# Designing a nanobody against a Bacillus DUF3888 protein

The target is a DUF3888 domain-containing protein from the Bacillus cereus group, possibly just one domain of it. Its site consists mostly of loops, with contributions from helices and a strand.

Target sequence: MIRYLPFILESTDNKLFMCERITDIKRLGGNNRQHELTIEVVTFEQAHSPPYNLIRITLTDPPPEEIKVTNVKRKENLSIQQLNKHCRK

Starting binder, a 116-residue nanobody: QVQLVESGGGLVQPRGSLRLSCAASGFTIDDYWMSWYRQAPGKEREMVSTINYNGYLINYSDSVKGRFTISRDNAKNTVYLHMNSLKPEDTAVYYCNAWWPGFNPWGQGTQVTVSS

Here is the predicted structure of the unmutated complex.
């Protein structure tokens, strides 16, 4: 996850987040061993305050080329029940 | 029984230093955000610093940035707040907090007083 931290911070406007995970990895076509990754995080405000927003980040990681964020989707205002279910350990 | 116990508060001169400790019992801090908050008389409780379960995300309020350092020692089940360059406006009760959705225990607080 550390490799993707700068892109997560950029995509979340440097908000605090939790429950980070890679939810999908796809090999892209072609000869460059490129991958598309989907990362999910749940953002929150200072003092662990709501709103709790689910942020889904899609990026390409084509070494040796630069990592690029290609899509960011949001599900805003998770309830505490939705948050607990998503972050279940 | 879940408990957080703060220690290390006291009376200190301006520009002095203190180290606060927060010892957890009844649970392990490994999976939780750990935070320090403070509340001065007549003011609302405010966040001072927070550190995530792996220590790779750390945040400070603007009022303490550069002067205070949060750290955690999961092996000792303890969180620290190193406070340097203390000012009279840092006078408050300091609280330790652990947080995860559905779990939000607080300590009883430790008084820090910075006399002019």
């Amino acid at each position: 996850m550390i490799r993707y931290l700068p892109f997560i911070l950029e995509s979340t406007d440097n908000k605090l987040f939790m429950c980070e995970r890679i939810t999908d990895i796809k090999r892209l076509g072609g000869n460059n061993r490129q991958h598309e990754l989907t990362i999910e995080v749940v953002t929150f405000e200072q003092a662990h305050s709501p709103p709790y927003n689910l942020i889904r980040i899609t990026l390409t990681d084509p070494p040796p080329e630069e990592i690029k964020v290609t899509n960011v989707k949001r599900k805003e205002n998770l309830s505490i029940q939705q948050l607990n279910k998503h972050c279940r350990k | 029984q879940v408990q957080l116990v703060e220690s290390g508060g006291g009376l200190v001169q301006p520009r002095g230093s203190l180290r606060l400790s927060c010892a957890a019992s009844g649970f392990t801090i490994d999976d939780y955000w750990m935070s320090w908050y403070r509340q001065a008389p007549g003011k609302e409780r405010e966040m001072v610093s927070t550190i995530n379960y792996n220590g790779y995300l750390i945040n400070y309020s603007d009022s303490v940035k550069g002067r205070f350092t949060i750290s955690r020692d999961n092996a000792k089940n303890t969180v620290y707040l190193h406070m340097n360059s203390l000012k009279p406006e840092d006078t408050a009760v300091y609280y330790c907090n652990a947080w995860w959705p559905g779990f939000n225990p607080w300590g009883q607080g430790t008084q820090v007083t910075v006399s002019s």

Numbering is sequential along each chain, with no antibody scheme. At the start, the binder's CDR3 residues Trp99, Trp100 and Pro101 cover a largely nonpolar patch around target Met18. Binder Trp33 and Thr50 meet target His48, while binder Tyr53 and Tyr56 hydrogen-bond to target Glu20.

Every structure and outcome here is computed, and none is measured in an experiment. Each round mutates the parent sequence, meaning the best binder so far, and is compared with it.

1. True or false: aspartate in place of Asn54, with valine in place of Tyr56, strengthens binding? False; predicted binding gets weaker. In the parent's CDR2, Asn54 has no steady partner, while Tyr56 touches target Leu5 and hydrogen-bonds to Glu20. The variant cannot be placed reliably on the target. Losing that bond while adding an acid nearby may be responsible, but the two mutations cannot be separated.

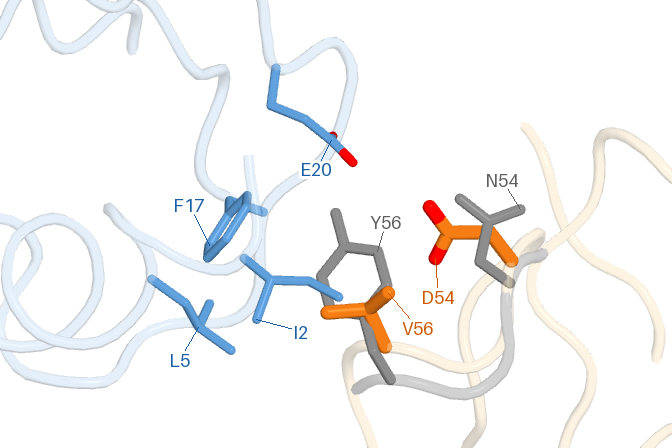
Aspartate in place of Asn54 and valine in place of Tyr56, with old side chains gray, new ones orange, and target Ile2, Leu5, Phe17 and Glu20 blue. Dashes in these pictures mark polar contacts in a single prediction; the text follows the consensus of the predictions, so the two can differ.

2. Is histidine in place of Pro101 expected to keep, gain or lose binding? It is likely to lose binding. The proline rests against target Met18 and Leu83, and with histidine no dependable complex emerges. A compact, rigid ring probably suits this greasy spot better than a larger, polar one.

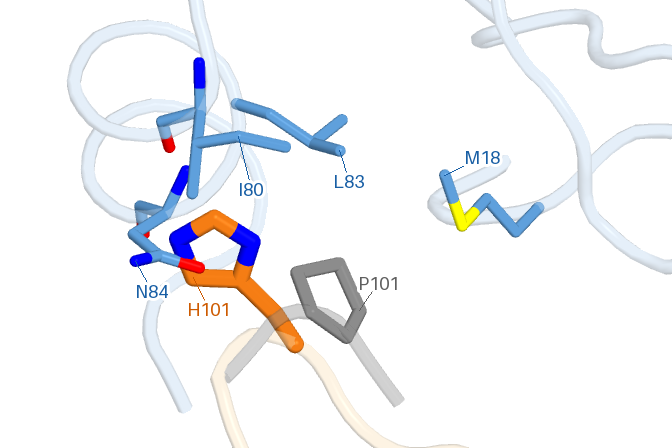
Histidine in place of Pro101, overlaid on the parent's pose, with target Met18, Ile80, Leu83 and Asn84.

3. If we put leucine in place of Ser35 and glutamate in place of Tyr53, do we lose affinity? No, predicted affinity is about the same, and the parent sequence stays. In CDR1, Leu35 presses against target His48, which serine only grazed. In CDR2, Glu53 trades a hydrogen bond to target Glu20 for a like charge beside it. Elsewhere, binder Asn54 gains a bond to Glu20 and binder Thr50 loses its bond to His48, among other shifts. Gains and losses may cancel.

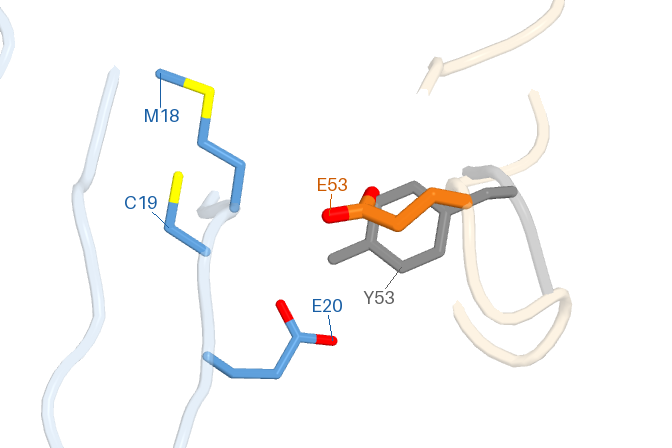
Glutamate in place of Tyr53, with target Met18, Cys19 and Glu20.

4. Is phenylalanine in place of Trp99, with glutamate in place of Trp100, an upgrade or a downgrade? A predicted downgrade. Trp99 lies among target Met18, Phe44, His48 and Tyr52, and Trp100 covers target Cys19 and Cys87. The variant's position is uncertain, plausibly because a smaller ring and a charged group cannot replace those broad surfaces.

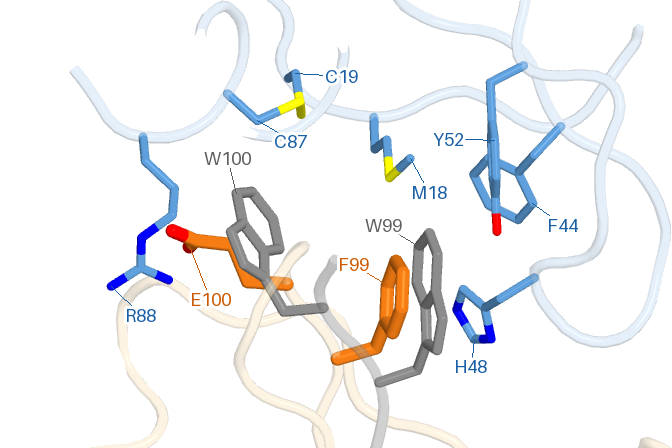
Phenylalanine in place of Trp99 and glutamate in place of Trp100, with target Met18, Cys19, Phe44, His48 and Cys87.

5. With glutamate in place of Trp100 and glycine in place of Pro101, does the binder hold more tightly than its parent? No; modelled binding is weaker, with no clear docking arrangement. Glutamate brings charge to the position facing the target's cysteines, and glycine removes the ring that met target Met18 and Leu83, perhaps also loosening CDR3. Either could hurt.

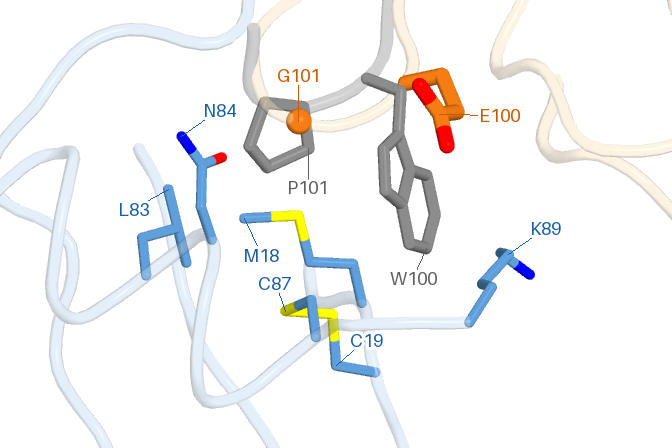
Glutamate in place of Trp100 and glycine in place of Pro101, overlaid on the parent's pose, with target Met18, Cys19, Leu83 and Cys87.

6. What verdict describes the predicted effect of arginine in place of Tyr56 and tyrosine in place of Trp99? Decline. Arginine could in principle pair with target Glu20, but there is no trustworthy structure to show it. Tyrosine keeps position 99 aromatic, yet may fill less of the space beside target Met18 and His48.

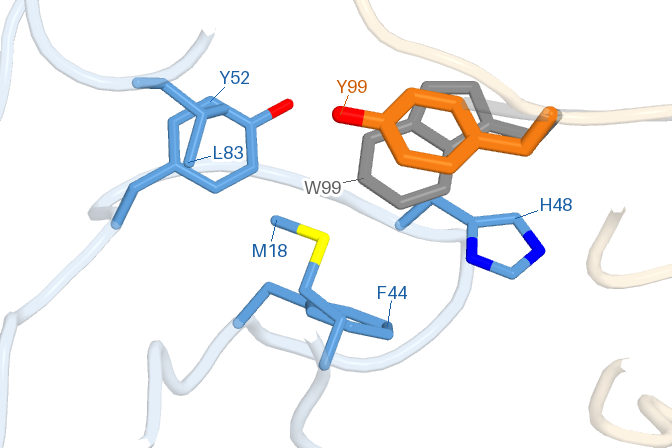
Tyrosine in place of Trp99, overlaid on the parent's pose, with target Met18, Phe44, His48 and Tyr52.

7. True or false: histidine in place of Tyr53, with methionine in place of Trp99, strengthens binding? False; computed binding weakens, and the binder's placement becomes doubtful. One mutation shortens a partner of target Glu20, and the other replaces the flat ring beside target Met18 with a flexible chain. Nonpolar character alone may not suffice at position 99, though the histidine could share the blame.

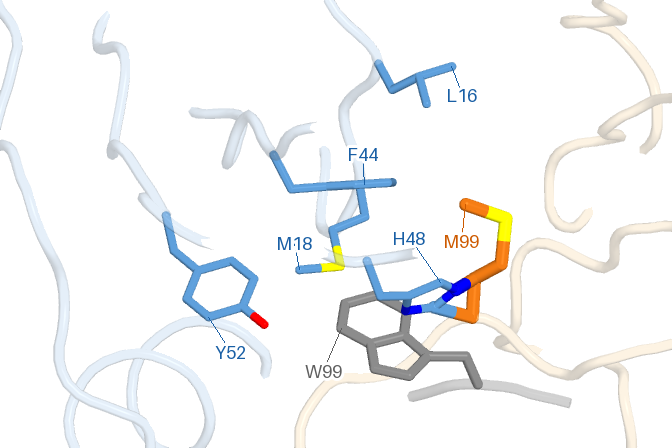
Methionine in place of Trp99, with target Leu16, Met18, Phe44, His48 and Tyr52.

8. Should we expect arginine in place of Tyr56 and asparagine in place of Pro101 to keep, gain or lose binding? They are likely to lose it. The parent's rings touch target Leu5, Met18 and Leu83, all nonpolar. Strongly polar replacements presumably suit these poorly, although the variant's own contacts are unresolved.

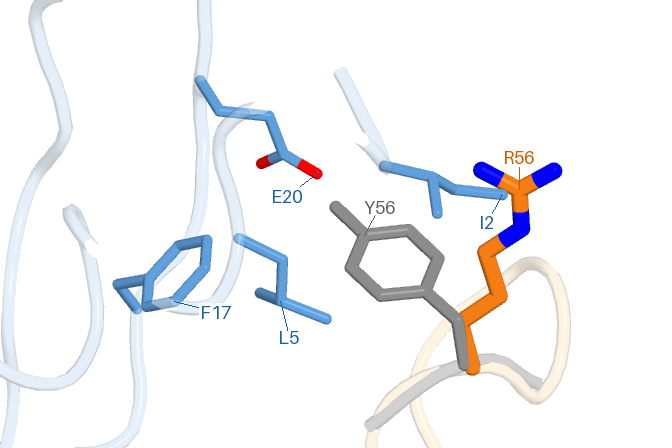
Arginine in place of Tyr56, overlaid on the parent's pose, with target Ile2, Leu5, Phe17 and Glu20.

9. If we put glutamate in place of Asn59, do we lose affinity? No, the prediction is a large gain, and Glu59 joins the parent sequence. This CDR2 asparagine only brushed target Leu16 and Gln46, whereas the longer glutamate lies against Leu16. Binder Leu57 also reaches Leu16, binder Asp31 meets target Lys89, and binder Trp100 hydrogen-bonds to the backbone of target Cys87, although Trp99 leaves target Phe44. Glu59 forms no salt bridge, so the benefit may come from better seating of the whole binder.

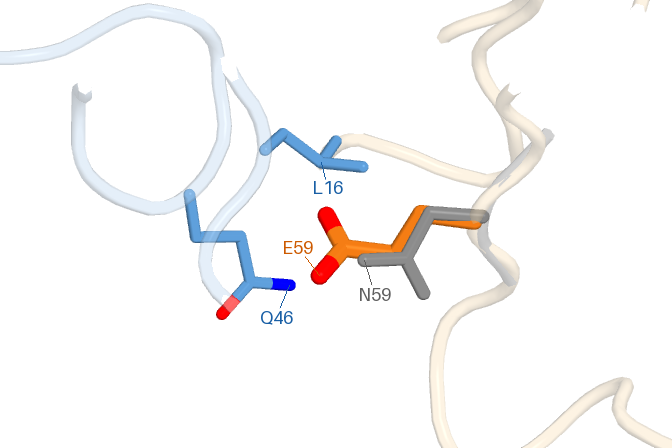
Glutamate in place of Asn59, with target Leu16 and Gln46.

10. Is phenylalanine in place of Trp33, with asparagine in place of Ser35, an upgrade or a downgrade? A predicted upgrade, and both CDR1 mutations carry forward. The smaller ring keeps target Phe44 and His48 and exchanges Leu16 for Met18. Asn35 nestles against His48 and hydrogen-bonds to it, while binder Thr50 gives up its own bond there. The pair seems to fit around the histidine better, though neither can be credited alone.

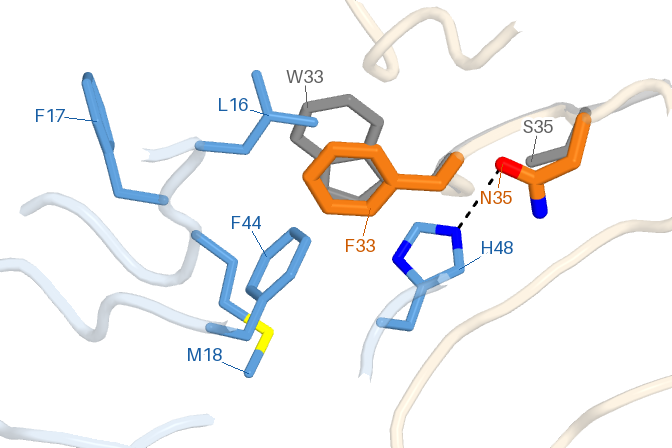
Phenylalanine in place of Trp33 and asparagine in place of Ser35, with target Leu16, Met18, Phe44 and His48.

11. Does proline in place of Thr50, with phenylalanine in place of Tyr53, give tighter binding than the parent sequence? No; predicted binding is far weaker, and no convincing complex forms. Thr50 touched target Leu16, and Tyr53 hydrogen-bonded to target Glu20. Proline may distort the backbone at the start of CDR2, and phenylalanine lacks tyrosine's hydroxyl.

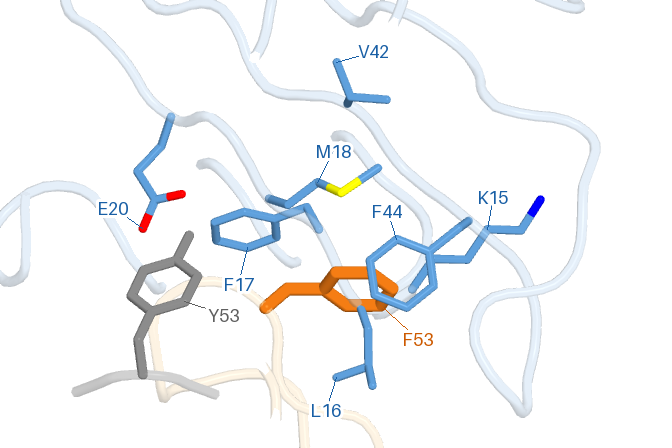
Phenylalanine in place of Tyr53, overlaid on the parent's pose, with target Leu16, Phe17, Met18 and Glu20.

12. What is expected from tryptophan in place of Asn54 and isoleucine in place of Tyr56? Improvement, and both enter the parent sequence. Where Asn54 had no lasting contact, Trp54 spreads over target Met1, Leu5, Phe17 and Glu20 and hydrogen-bonds to Glu20. Ile56 only skims target Ile2 and Leu5, so position 54 appears to take over the tyrosine's job. Binder Leu57 also gains target Leu5 and Leu9, and binder Pro101 gains target Cys87.

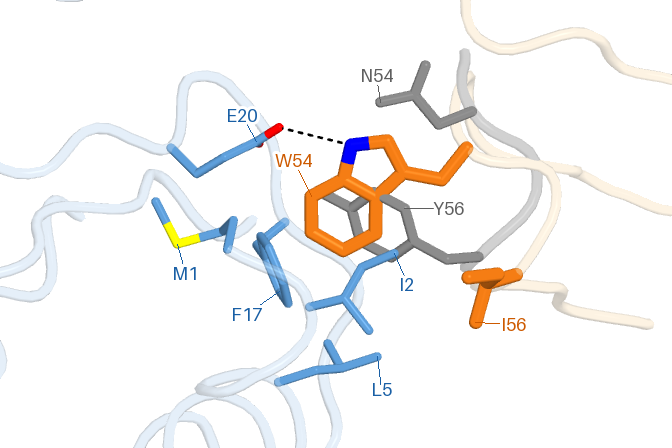
Tryptophan in place of Asn54 and isoleucine in place of Tyr56, with target Met1, Ile2, Leu5, Phe17 and Glu20.

13. True or false: histidine in place of Tyr53, on its own, strengthens binding? False; modelled binding gets weaker. Histidine still bonds to target Glu20 but misses the bond that tyrosine now makes to the backbone of target Cys19, probably for lack of reach. Several other contacts also shift. The parent in round 3 lacked that backbone bond, which may help explain why replacing Tyr53 was tolerated there.

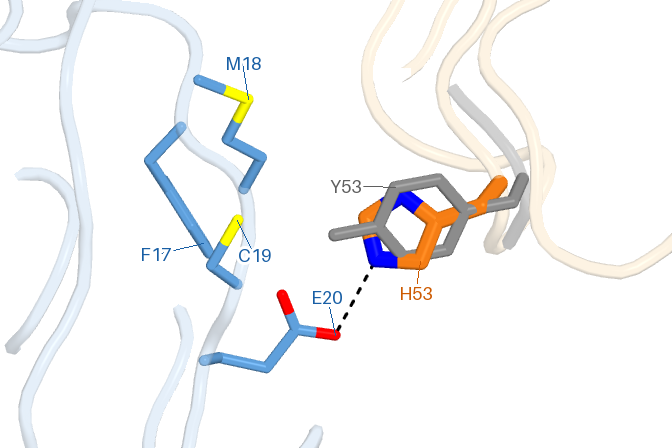
Histidine in place of Tyr53, with target Phe17, Met18, Cys19 and Glu20.

14. Is valine in place of Trp100, with methionine in place of Pro101, expected to keep, gain or lose binding? It is likely to lose a great deal. Trp100 touched target Met18, Cys19, Cys87 and Lys89 and bonded to the Cys87 backbone, whereas valine holds no steady contact. Met101 retains target Met18 and Leu83, which suggests, without proving, that losing tryptophan matters more. Hydrogen bonds from binder Asp31 to target Lys89 and binder Tyr53 to target Cys19 also disappear.

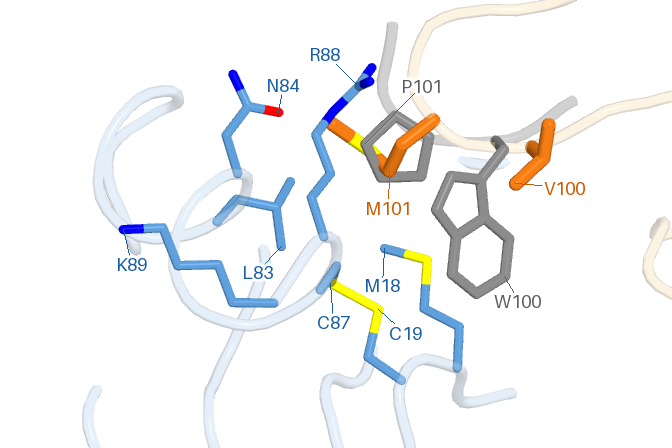
Valine in place of Trp100 and methionine in place of Pro101, with target Met18, Cys19, Leu83, Cys87 and Lys89.

15. If we put isoleucine in place of Thr50, do we lose affinity? Yes, predicted affinity falls. The side chain leaves target Leu16 for Ala47 and His48, while binder Trp54 and Ile56 settle against target Ile2. These contacts do not readily explain the loss.

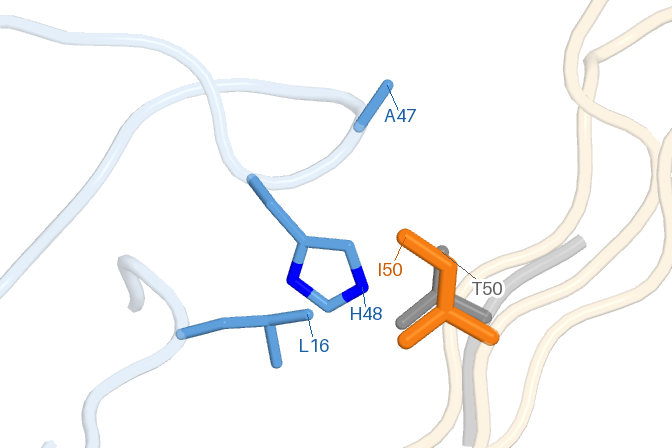
Isoleucine in place of Thr50, with target Leu16, Ala47 and His48.

16. Is isoleucine in place of Trp99 an upgrade or a downgrade? A large predicted downgrade. Without the ring that lay against target Met18 and His48, the binder has no well-defined position. This mutation isolates what rounds 4, 6 and 7 suggested: the site probably needs tryptophan's broad, flat shape.

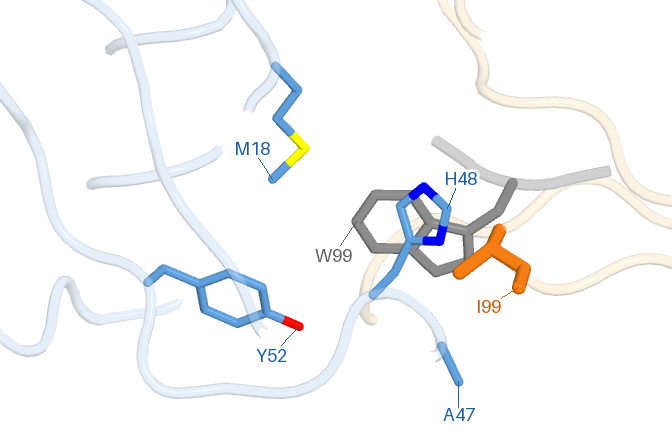
Isoleucine in place of Trp99, with target Met18, Ala47, His48 and Tyr52.

The best design comes from round 12 and carries Phe33, Asn35, Trp54, Ile56 and Glu59. It is predicted to bind far better than the starting nanobody, through a confidently modelled interface.

Final sequence: QVQLVESGGGLVQPRGSLRLSCAASGFTIDDYFMNWYRQAPGKEREMVSTINYWGILIEYSDSVKGRFTISRDNAKNTVYLHMNSLKPEDTAVYYCNAWWPGFNPWGQGTQVTVSS

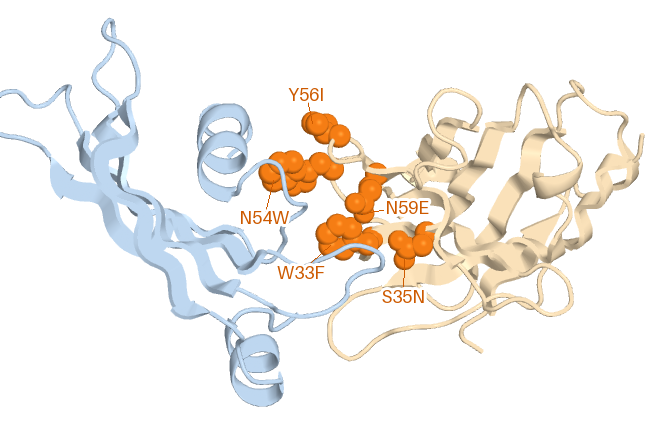
The final complex, with the target pale blue, the binder pale orange, and side chains that differ from the start as orange spheres.

The predictions favor a binder whose CDR3 covers the patch around target Met18 with rings: tryptophan at 99 toward target His48, tryptophan at 100 over target Cys19 and Cys87, and proline at 101 against target Leu83. In CDR1, they favor phenylalanine at 33 together with a hydrogen-bonding asparagine at 35, both meeting His48. Binder framework residues Tyr37 and Met47 add contact with target Ala47.

In CDR2, they favor large aromatic hydrogen-bond donors around target Glu20. Binder Tyr53 also reaches the target's backbone, while Trp54, introduced with Ile56, joins Leu57 over target Leu5 and Phe17. Beside target Leu16, they prefer threonine at 50 and glutamate at 59, the only gain traced to a single mutation.

The predictions argue most directly against isoleucine at 99 or 50 and histidine at 53 or 101. Paired mutations also warn against smaller or acidic residues at 100, arginine at 56 and proline at 50, although their individual costs remain uncertain.